An arginine stands out from a helix of the target, a gene transfer agent family protein, with leucine, valine and alanine side chains around it. The binder is a 65-residue miniprotein that lays one helix along this patch and another toward a neighboring strand. Every structure and outcome here is computed, and none is measured.

Target sequence: MAKGTDLTWAGGEHSFLLTIELLRALQDKCDAGPAHVMNRLASGRWYVDDVIQPIRLGLEGGGMDKAEARNLVKRHVEDEPLTLSVLTARTILAAALFGSEDDPVGESEAGEEEPSANLSRAESGGSPVSTDGQASSGKKSDE

Starting binder: NRIIIAVIRDDLEQYREMKRSTERLMYEFRGDREEYAKLKKLREKIQEHIEDGEKSLRKFEAELQ

Structure prediction before any mutation:
Amino acid sequence: MAKGTDLTWAGGEHSFLLTIELLRALQDKCDAGPAHVMNRLASGRWYVDDVIQPIRLGLEGGGMDKAEARNLVKRHVEDEPLTLSVLTARTILAAALFGSEDDPVGESEAGEEEPSANLSRAESGGSPVSTDGQASSGKKSDE
Amino acid sequence: NRIIIAVIRDDLEQYREMKRSTERLMYEFRGDREEYAKLKKLREKIQEHIEDGEKSLRKFEAELQ
């Protein structure tokens, strides 16, 4: 598993890790993909869970007991102006989506085969790296 | 790494802008003791977030060296 990212934030200094399973939980709670959530945070169009869930789930993935994570988030995020925690949530998502400490994500290819097509197959090393910049109408996820 | 550093630096700039905006409102409401006190507390909280981010940034920048 990937290593967590150590950040100093309102609740102290802790490790944050969003595994794939935690990103799926985030996606379900926010009713939007993690990249979309990050864009909503950056554009000021965030839902409450866009702020809360990256921090809470990140703490749990970083090894914090669930009860303690809930307590810290309640005290330092939910009971404070949410705007102050938007940037923490964005940083946690960025670490998960772009990697934190280790190599750039695209450094190794998994068995690149020359297409026998020897023809018009696009030989681009690039894939779309940017997410859609278009904000979608967010929908609050039910419990 | 460099992406996280860039994100944290952007975060800090946004917090600094929030602090400046709060300070402008403090000046505007300087004759309203209750509102001024609320804004002063908000400025203090923003400053704490700045200090937290600066600590994280120093850690990541040191690891790049």
């Amino acid at each position: 598993m990937a290593k967590g990212t150590d950040l100093t934030w309102a609740g102290g200094e802790h490790s944050f890790l969003l595994t794939i399973e935690l990103l799926r939980a985030l996606q379900d709670k926010c009713d939007a993909g993690p990249a979309h959530v990050m864009n909503r945070l950056a554009s000021g169009r965030w839902y409450v869970d866009d702020v809360i869930q990256p921090i809470r789930l990140g703490l749990e993935g970083g090894g914090m007991d669930k009860a303690e994570a809930r307590n810290l988030v309640k005290r330092h995020v939910e009971d404070e102006p949410l705007t102050l925690s938007v940037l923490t949530a964005r940083t946690i998502l960025a670490a998960a989506l772009f990697g934190s400490e280790d190599d750039p994500v695209g450094e190794s290819e998994a068995g690149e085969e020359e297409p026998s097509a020897n023809l018009s197959r696009a030989e681009s090393g690039g894939s779309p790296v940017s997410t859609d910049g278009q904000a979608s109408s967010g929908k609050k996820s039910d419990e | 790494n460099r992406i996280i550093i860039a994100v944290i630096r952007d975060d800090l700039e946004q917090y600094r802008e929030m602090k400046r905006s709060t300070e402008r409102l403090m000046y505007e409401f300087r004759g309203d003791r209750e509102e001024y006190a609320k804004l002063k507390k908000l400025r203090e909280k923003i400053q704490e977030h700045i200090e937290d981010g600066e600590k994280s940034l120093r850690k990541f920048e040191a690891e790049l060296q």

The first variant puts phenylalanine in place of the binder's Ile4, which rests on target Ala94 and Ala95, and arginine in place of Lys45, which pairs with target Glu80 and touches Leu84. The predicted consequence for complex formation is a large loss. No reliable pose emerges, so the starting design stays. The ring may be too bulky for the alanine patch, though either substitution could be responsible.

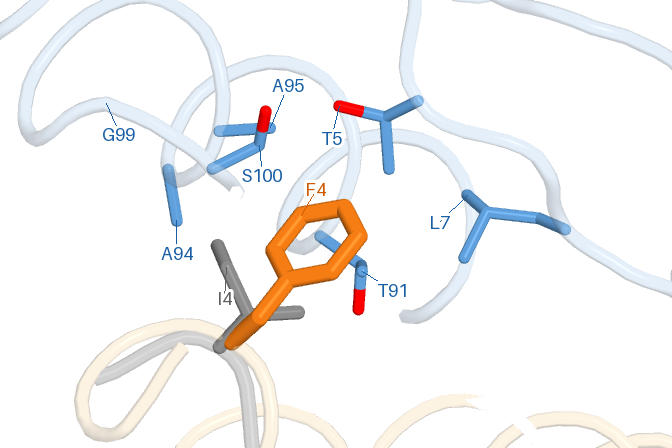
Phenylalanine in place of Ile4 near target Ala94 and Ala95, overlaid on the earlier pose, with the old side chain gray, the new one orange and target residues blue. These views use one predicted model apiece and draw its polar contacts as dashes; the description keeps to bonds found in a majority of the models.

Next comes asparagine in place of Asp11, on the first helix, with tryptophan in place of Asp52, on the second. Asp11 forms a salt bridge with target Arg90, hydrogen bonds to its Thr91 and touches its Leu87, while Asp52 lies against target Thr8 and Trp9. Our model estimates that binding hardly changes, and neither substitution is kept. In a shifted pose, Asn11 hydrogen bonds to target Arg90 and Trp52 reaches target Ala10, but packing lost elsewhere may offset these contacts.

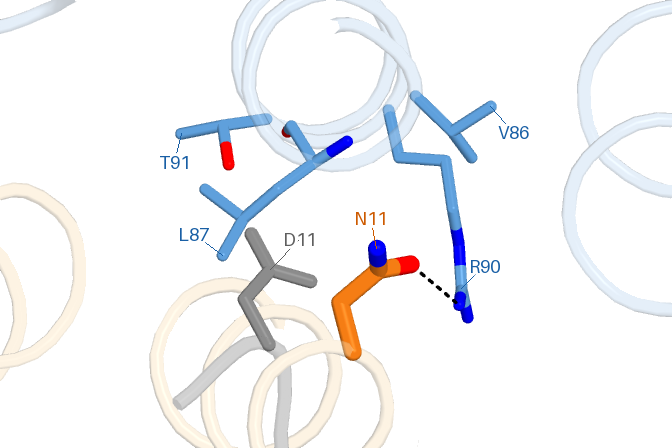
Asparagine in place of Asp11, with target Val86, Leu87, Arg90 and Thr91.

Arginine in place of that same Asp11 is tried with aspartate in place of Asn1, which hydrogen bonds to the backbone of target Ser100. The model says this greatly weakens the interface, and the pair is dropped. The binder cannot be placed with confidence. Repulsion between Arg11 and target Arg90 is a plausible contributor.

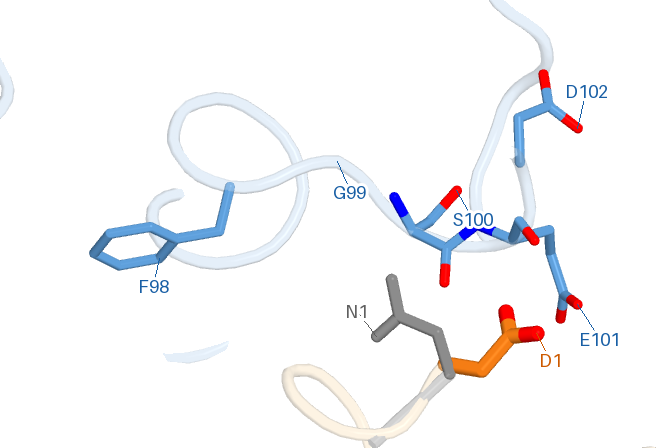
Aspartate in place of Asn1, overlaid on the earlier pose near target Ser100, Glu101 and Asp102.

Tyrosine in place of Gln14 changes a side chain that leans on target Leu87. With this variant, binding is expected to fall far below that of the starting design, which is retained. There is no dependable pose to inspect, but a rigid ring may not fit here.

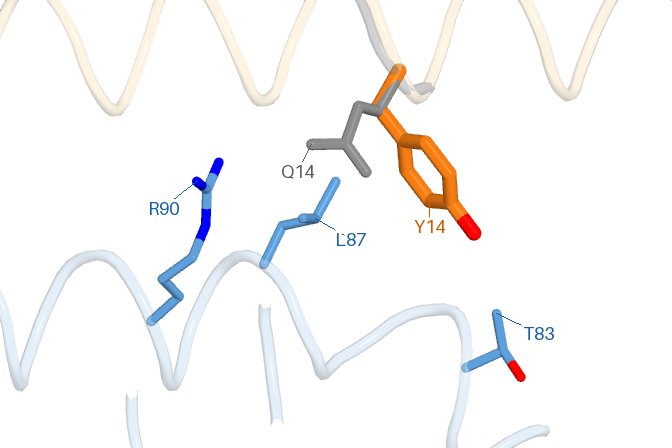
Tyrosine in place of Gln14, overlaid on the earlier pose near target Thr83, Leu87 and Arg90.

Glutamine in place of Asp11 makes the salt bridge partner of target Arg90 longer and neutral. This variant is predicted to leave the binder much better able to bind, and it becomes the best design so far. The pose shifts, and Gln11 fits against target Val86, Leu87 and Arg90 while hydrogen bonding to the arginine. The binder's Ile8 and Tyr15 gain packing on target Leu87 and Thr83, respectively. The extra methylene probably helps cover the nonpolar patch, without the cost of burying a charge.

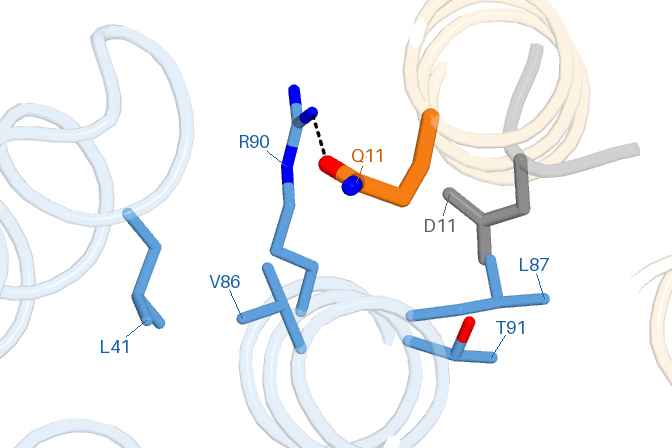
Glutamine in place of Asp11, with target Val86, Leu87 and Arg90.

That design now receives valine in place of Leu12, which grazes target Leu87, and leucine in place of Lys59, which lies against target Asp6. The computed result is a loss of binding, so both are discarded. Neither new residue holds a steady contact, and the binder's Phe60 leaves target Thr5. Both side chains may be too short, and leucine offers no charge to complement the aspartate.

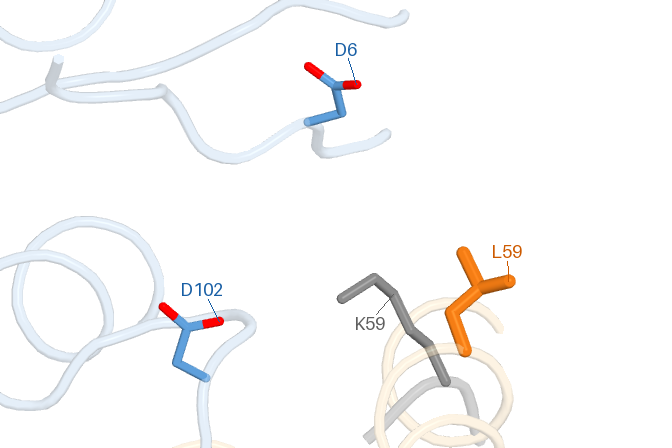
Leucine in place of Lys59, with target Asp6 and Asp102.

Methionine in place of Gln11, the hydrogen bond partner of target Arg90, comes with lysine in place of Leu42, which only brushes target Pro81. Our model estimates about the same binding, and the pair is not adopted. The pose moves and Lys42 has no lasting contact, but Met11 still covers target Val86, Leu87 and Arg90. Packing at position 11 may therefore matter more than the hydrogen bond.

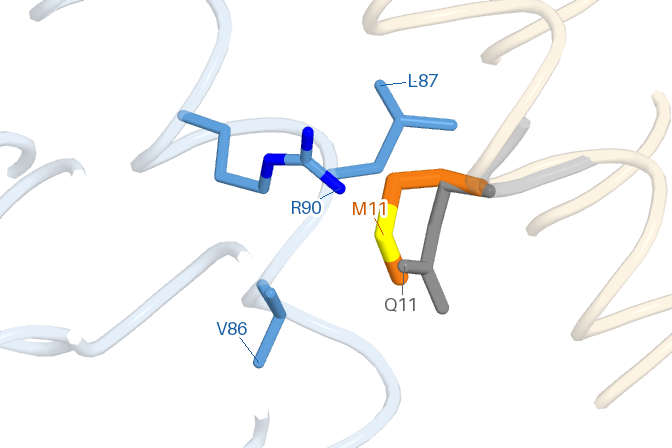
Methionine in place of Gln11, with target Val86, Leu87 and Arg90.

Another variant has lysine in place of Gln14, which now hydrogen bonds to the backbone of target Ala42, and methionine in place of Glu63, which sits near target Glu101. The model says the interface strengthens, and both are carried forward. Lys14 keeps the backbone bond despite the nearby positive charge of target Arg90, and Met63 just skims target Glu101. Relief of repulsion between the glutamates is a likely reason, although the substitutions are not tested separately.

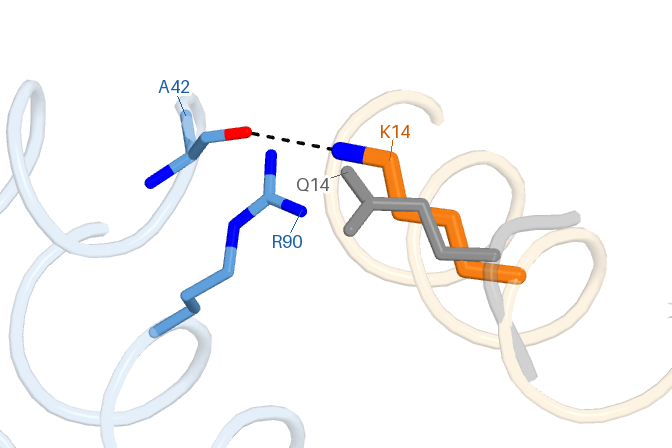
Lysine in place of Gln14, with target Ala42 and Arg90.

Facing the strand, leucine goes in place of Asp52, which touches target Thr8 and Trp9, and asparagine in place of Ser56, which hydrogen bonds to the backbone of that threonine. Binding is expected to increase, making this the best design so far. Leu52 rests on target Trp9, while Asn56 keeps the backbone bond and adds packing against target Leu7 and Thr8. A closer fit to the strand may explain the gain.

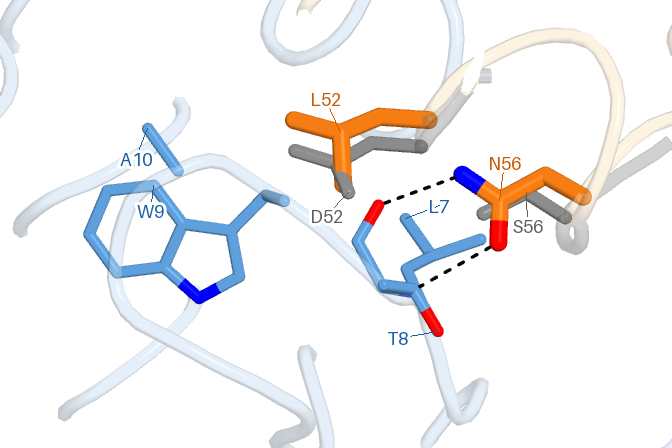
Leucine in place of Asp52 and asparagine in place of Ser56, with target Leu7, Thr8 and Trp9.

Tyrosine in place of Ile4, on target Ala94 and Ala95, is combined with histidine in place of Asn56, on target Leu7 and Thr8. The modelled binder is less able to bind, and the variant is set aside. Tyr4 extends to target Thr91 and Ser100, but the binder's Ile8 and Leu12 come off target Leu87, and His56 lacks the backbone bond. Either displacement of the first helix or the missing bond could account for this.

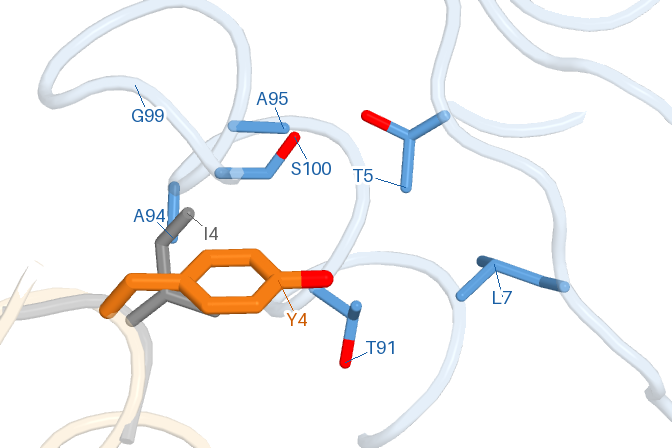
Tyrosine in place of Ile4, with target Thr91, Ala94, Ala95 and Ser100.

Aspartate in place of Leu52, which touches target Trp9, restores the original residue. The predicted effect on complex formation is negligible, so leucine stays. Asp52 again meets target Thr8 and Trp9. Undoing half of a pair helps assign credit, and here it suggests that Asn56 supplies most of the earlier gain.

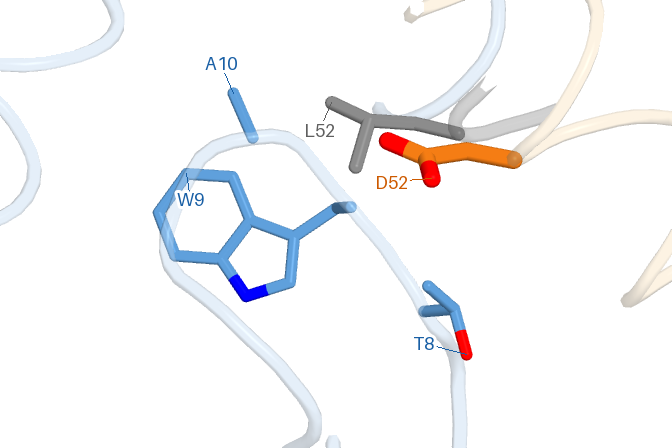
Aspartate in place of Leu52, with target Thr8, Trp9 and Ala10.

Tyrosine in place of Ile4, over the target's alanine pair, is now joined by tyrosine in place of Lys55, which contacts target Thr8. Our model estimates diminished binding, and neither is kept. Tyr55 preserves its contact, whereas Tyr4 scarcely reaches target Ala94. Suspicion again falls on a ring at position 4, without proof.

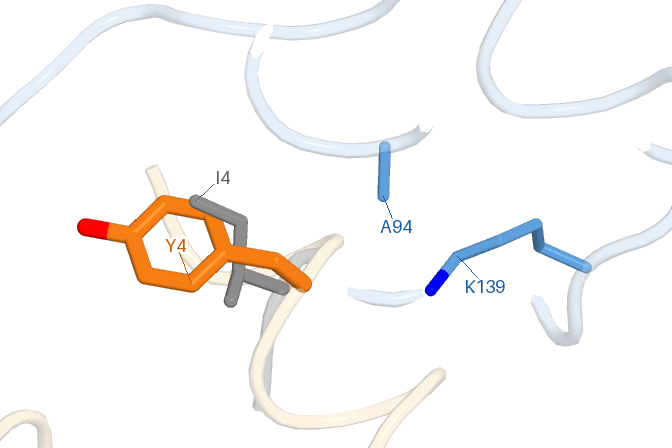
Tyrosine in place of Ile4, with target Ala94 and Lys139.

Serine in place of Ile4, on the same alanines, accompanies tryptophan in place of His49, which touches target Leu84 and hydrogen bonds to its backbone. The model says the interface weakens sharply, and the variant is rejected. In a shifted pose, Ser4 hardly meets the alanines, and Trp49 lies on target Thr83 and Leu84 without the bond. Lost nonpolar packing and a lost polar anchor may both contribute.

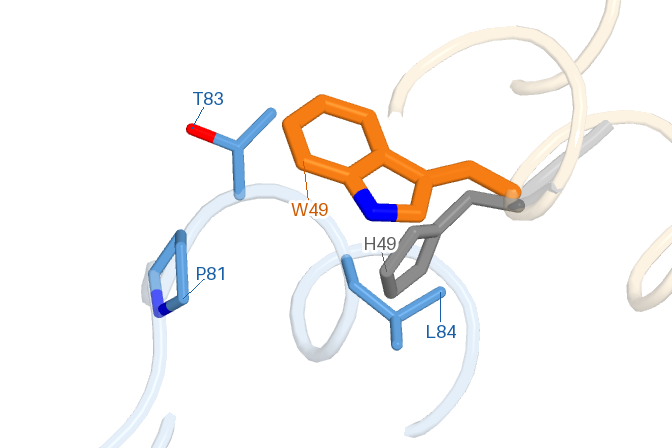
Tryptophan in place of His49, with target Pro81, Thr83 and Leu84.

Phenylalanine in place of His49 and leucine in place of Lys59 change residues that hydrogen bond to the target backbone, at Leu84 and Asp6 respectively. Binding is expected to drop far below that of the best design so far, which stands. Phe49 touches target Ala10 and Leu84, while Leu59 finds no stable partner. Neither side chain can hydrogen bond, and nonpolar contact apparently does not compensate.

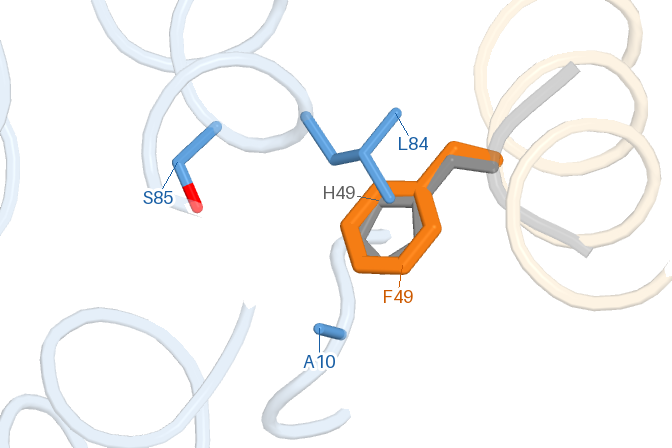
Phenylalanine in place of His49, with target Ala10, Leu84 and Ser85.

Glutamine in place of Lys14, which bonds to target Ala42 near Arg90, is paired with threonine in place of Leu52, on target Trp9. The binder is predicted to be about as able to bind, so nothing is carried forward. Gln14 makes the same backbone bond, and Thr52 touches target Thr8 and Trp9. The charge at position 14 seems dispensable, which hints that Met63 matters more than Lys14.

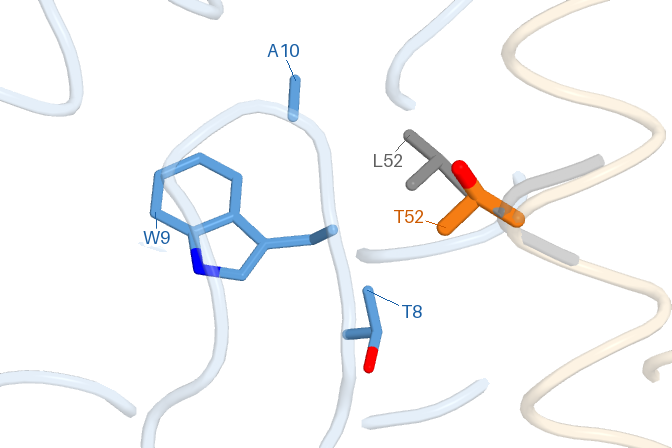
Threonine in place of Leu52, with target Thr8, Trp9 and Ala10.

Valine in place of Gln11 and isoleucine in place of Leu12 alter neighbors that both touch target Leu87, with Gln11 also engaging target Val86 and Arg90. The computed consequence is a large loss, and both are dropped. Val11 touches target Leu87 and Arg90 but misses Val86 and the hydrogen bond, Ile12 loses steady contact, and the binder's Lys14 releases target Ala42. Side chains that branch beside the backbone probably reach less well and suit the helix poorly.

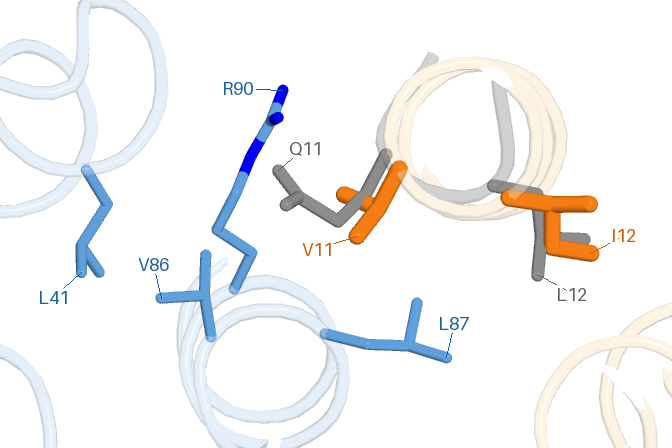
Valine in place of Gln11 and isoleucine in place of Leu12, with target Val86, Leu87 and Arg90.

Alanine in place of Leu52 shortens the side chain lying on target Trp9. Our model estimates essentially unchanged binding, and leucine remains. Ala52 touches target Thr8 instead, suggesting that the tryptophan contact contributes little.

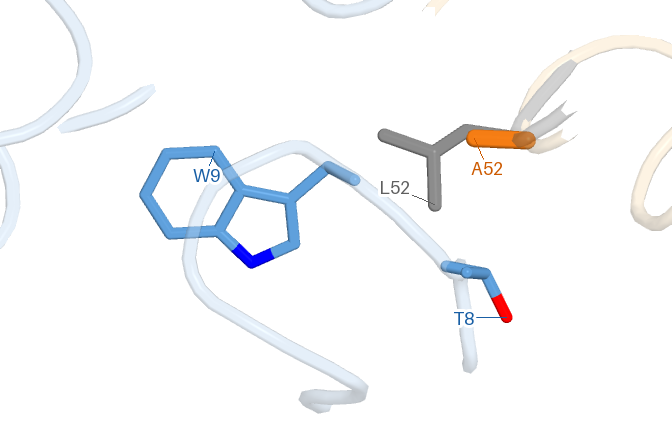
Alanine in place of Leu52, with target Thr8 and Trp9.

Valine goes in place of Ile4, on target Ala94 and Ala95, and threonine in place of Lys14, bonded to target Ala42. The model says the interface is about as strong, and the pair is not adopted. Val4 stays on target Ala94, while Thr14 has no persistent contact. The pose shifts and the binder's Asn1 gains backbone bonds to target Phe98 and Gly99, which may compensate.

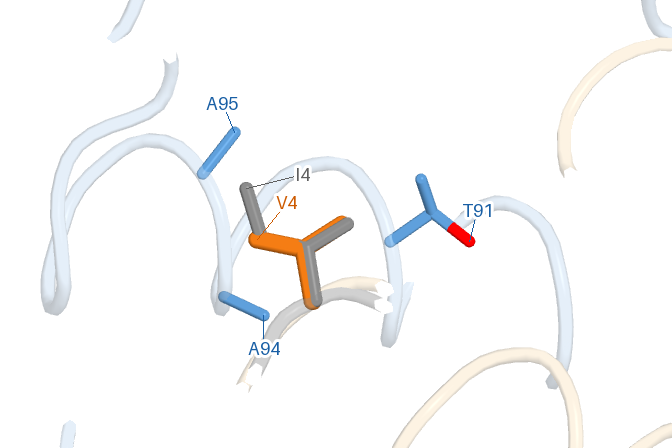
Valine in place of Ile4, with target Thr91, Ala94 and Ala95.

Phenylalanine in place of Asn1 changes the residue that, in the best design so far, nestles against target Glu101 and hydrogen bonds with it. This variant is predicted to leave the binder less able to bind, so asparagine stays. Phe1 makes no steady contact, probably because a nonpolar ring has little to offer this acidic loop.

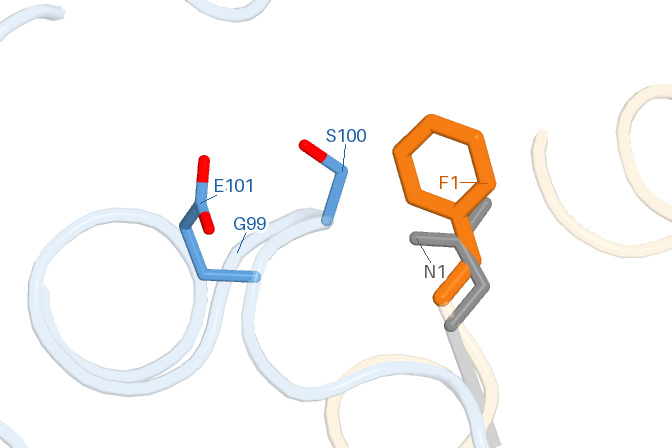
Phenylalanine in place of Asn1, with target Gly99, Ser100 and Glu101.

The best design overall carries Gln11, Lys14, Leu52, Asn56 and Met63. Its interface is modelled with confidence, and its predicted binding is far better than that of the start.

Final binder: NRIIIAVIRDQLEKYREMKRSTERLMYEFRGDREEYAKLKKLREKIQEHIELGEKNLRKFEAMLQ

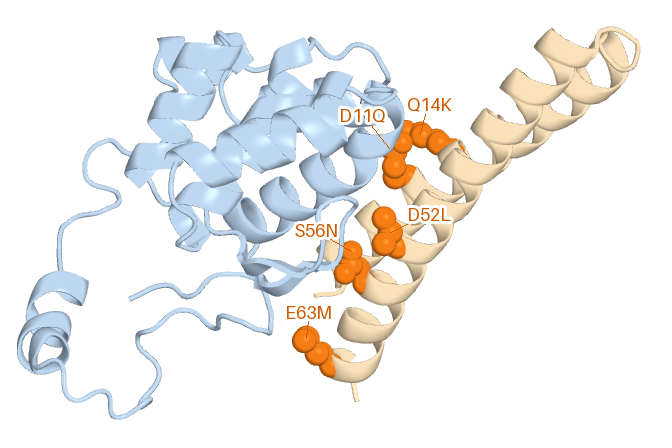
The final complex, with the target pale blue, the binder pale orange and side chains that differ from the start as orange spheres.

Against this target, the predictions favor a binder that covers the target's Val86, Leu87 and Arg90 with a long, flexible, uncharged side chain at position 11, such as glutamine or methionine. Around it, the binder's Ile8, Leu12 and Tyr15 enclose target Leu87, and Asp10 pairs with target Arg90. They also favor isoleucine or valine at position 4, over the target's alanines, and polar residues that hydrogen bond to the target backbone: Asn1, His49, Asn56 and Lys59. A neutral residue at position 63 appears to suit the neighboring target Glu101. Position 52 accepts varied side chains, and position 14 tolerates lysine, glutamine or threonine.

The predictions argue most directly against tyrosine at position 14 and phenylalanine at position 1. With less certainty, because these substitutions come in pairs, they disfavor aromatic residues or serine at position 4, arginine or valine at 11, branching beside the backbone at 12, and replacements at 49, 56 or 59 that give up a hydrogen bond to the target backbone.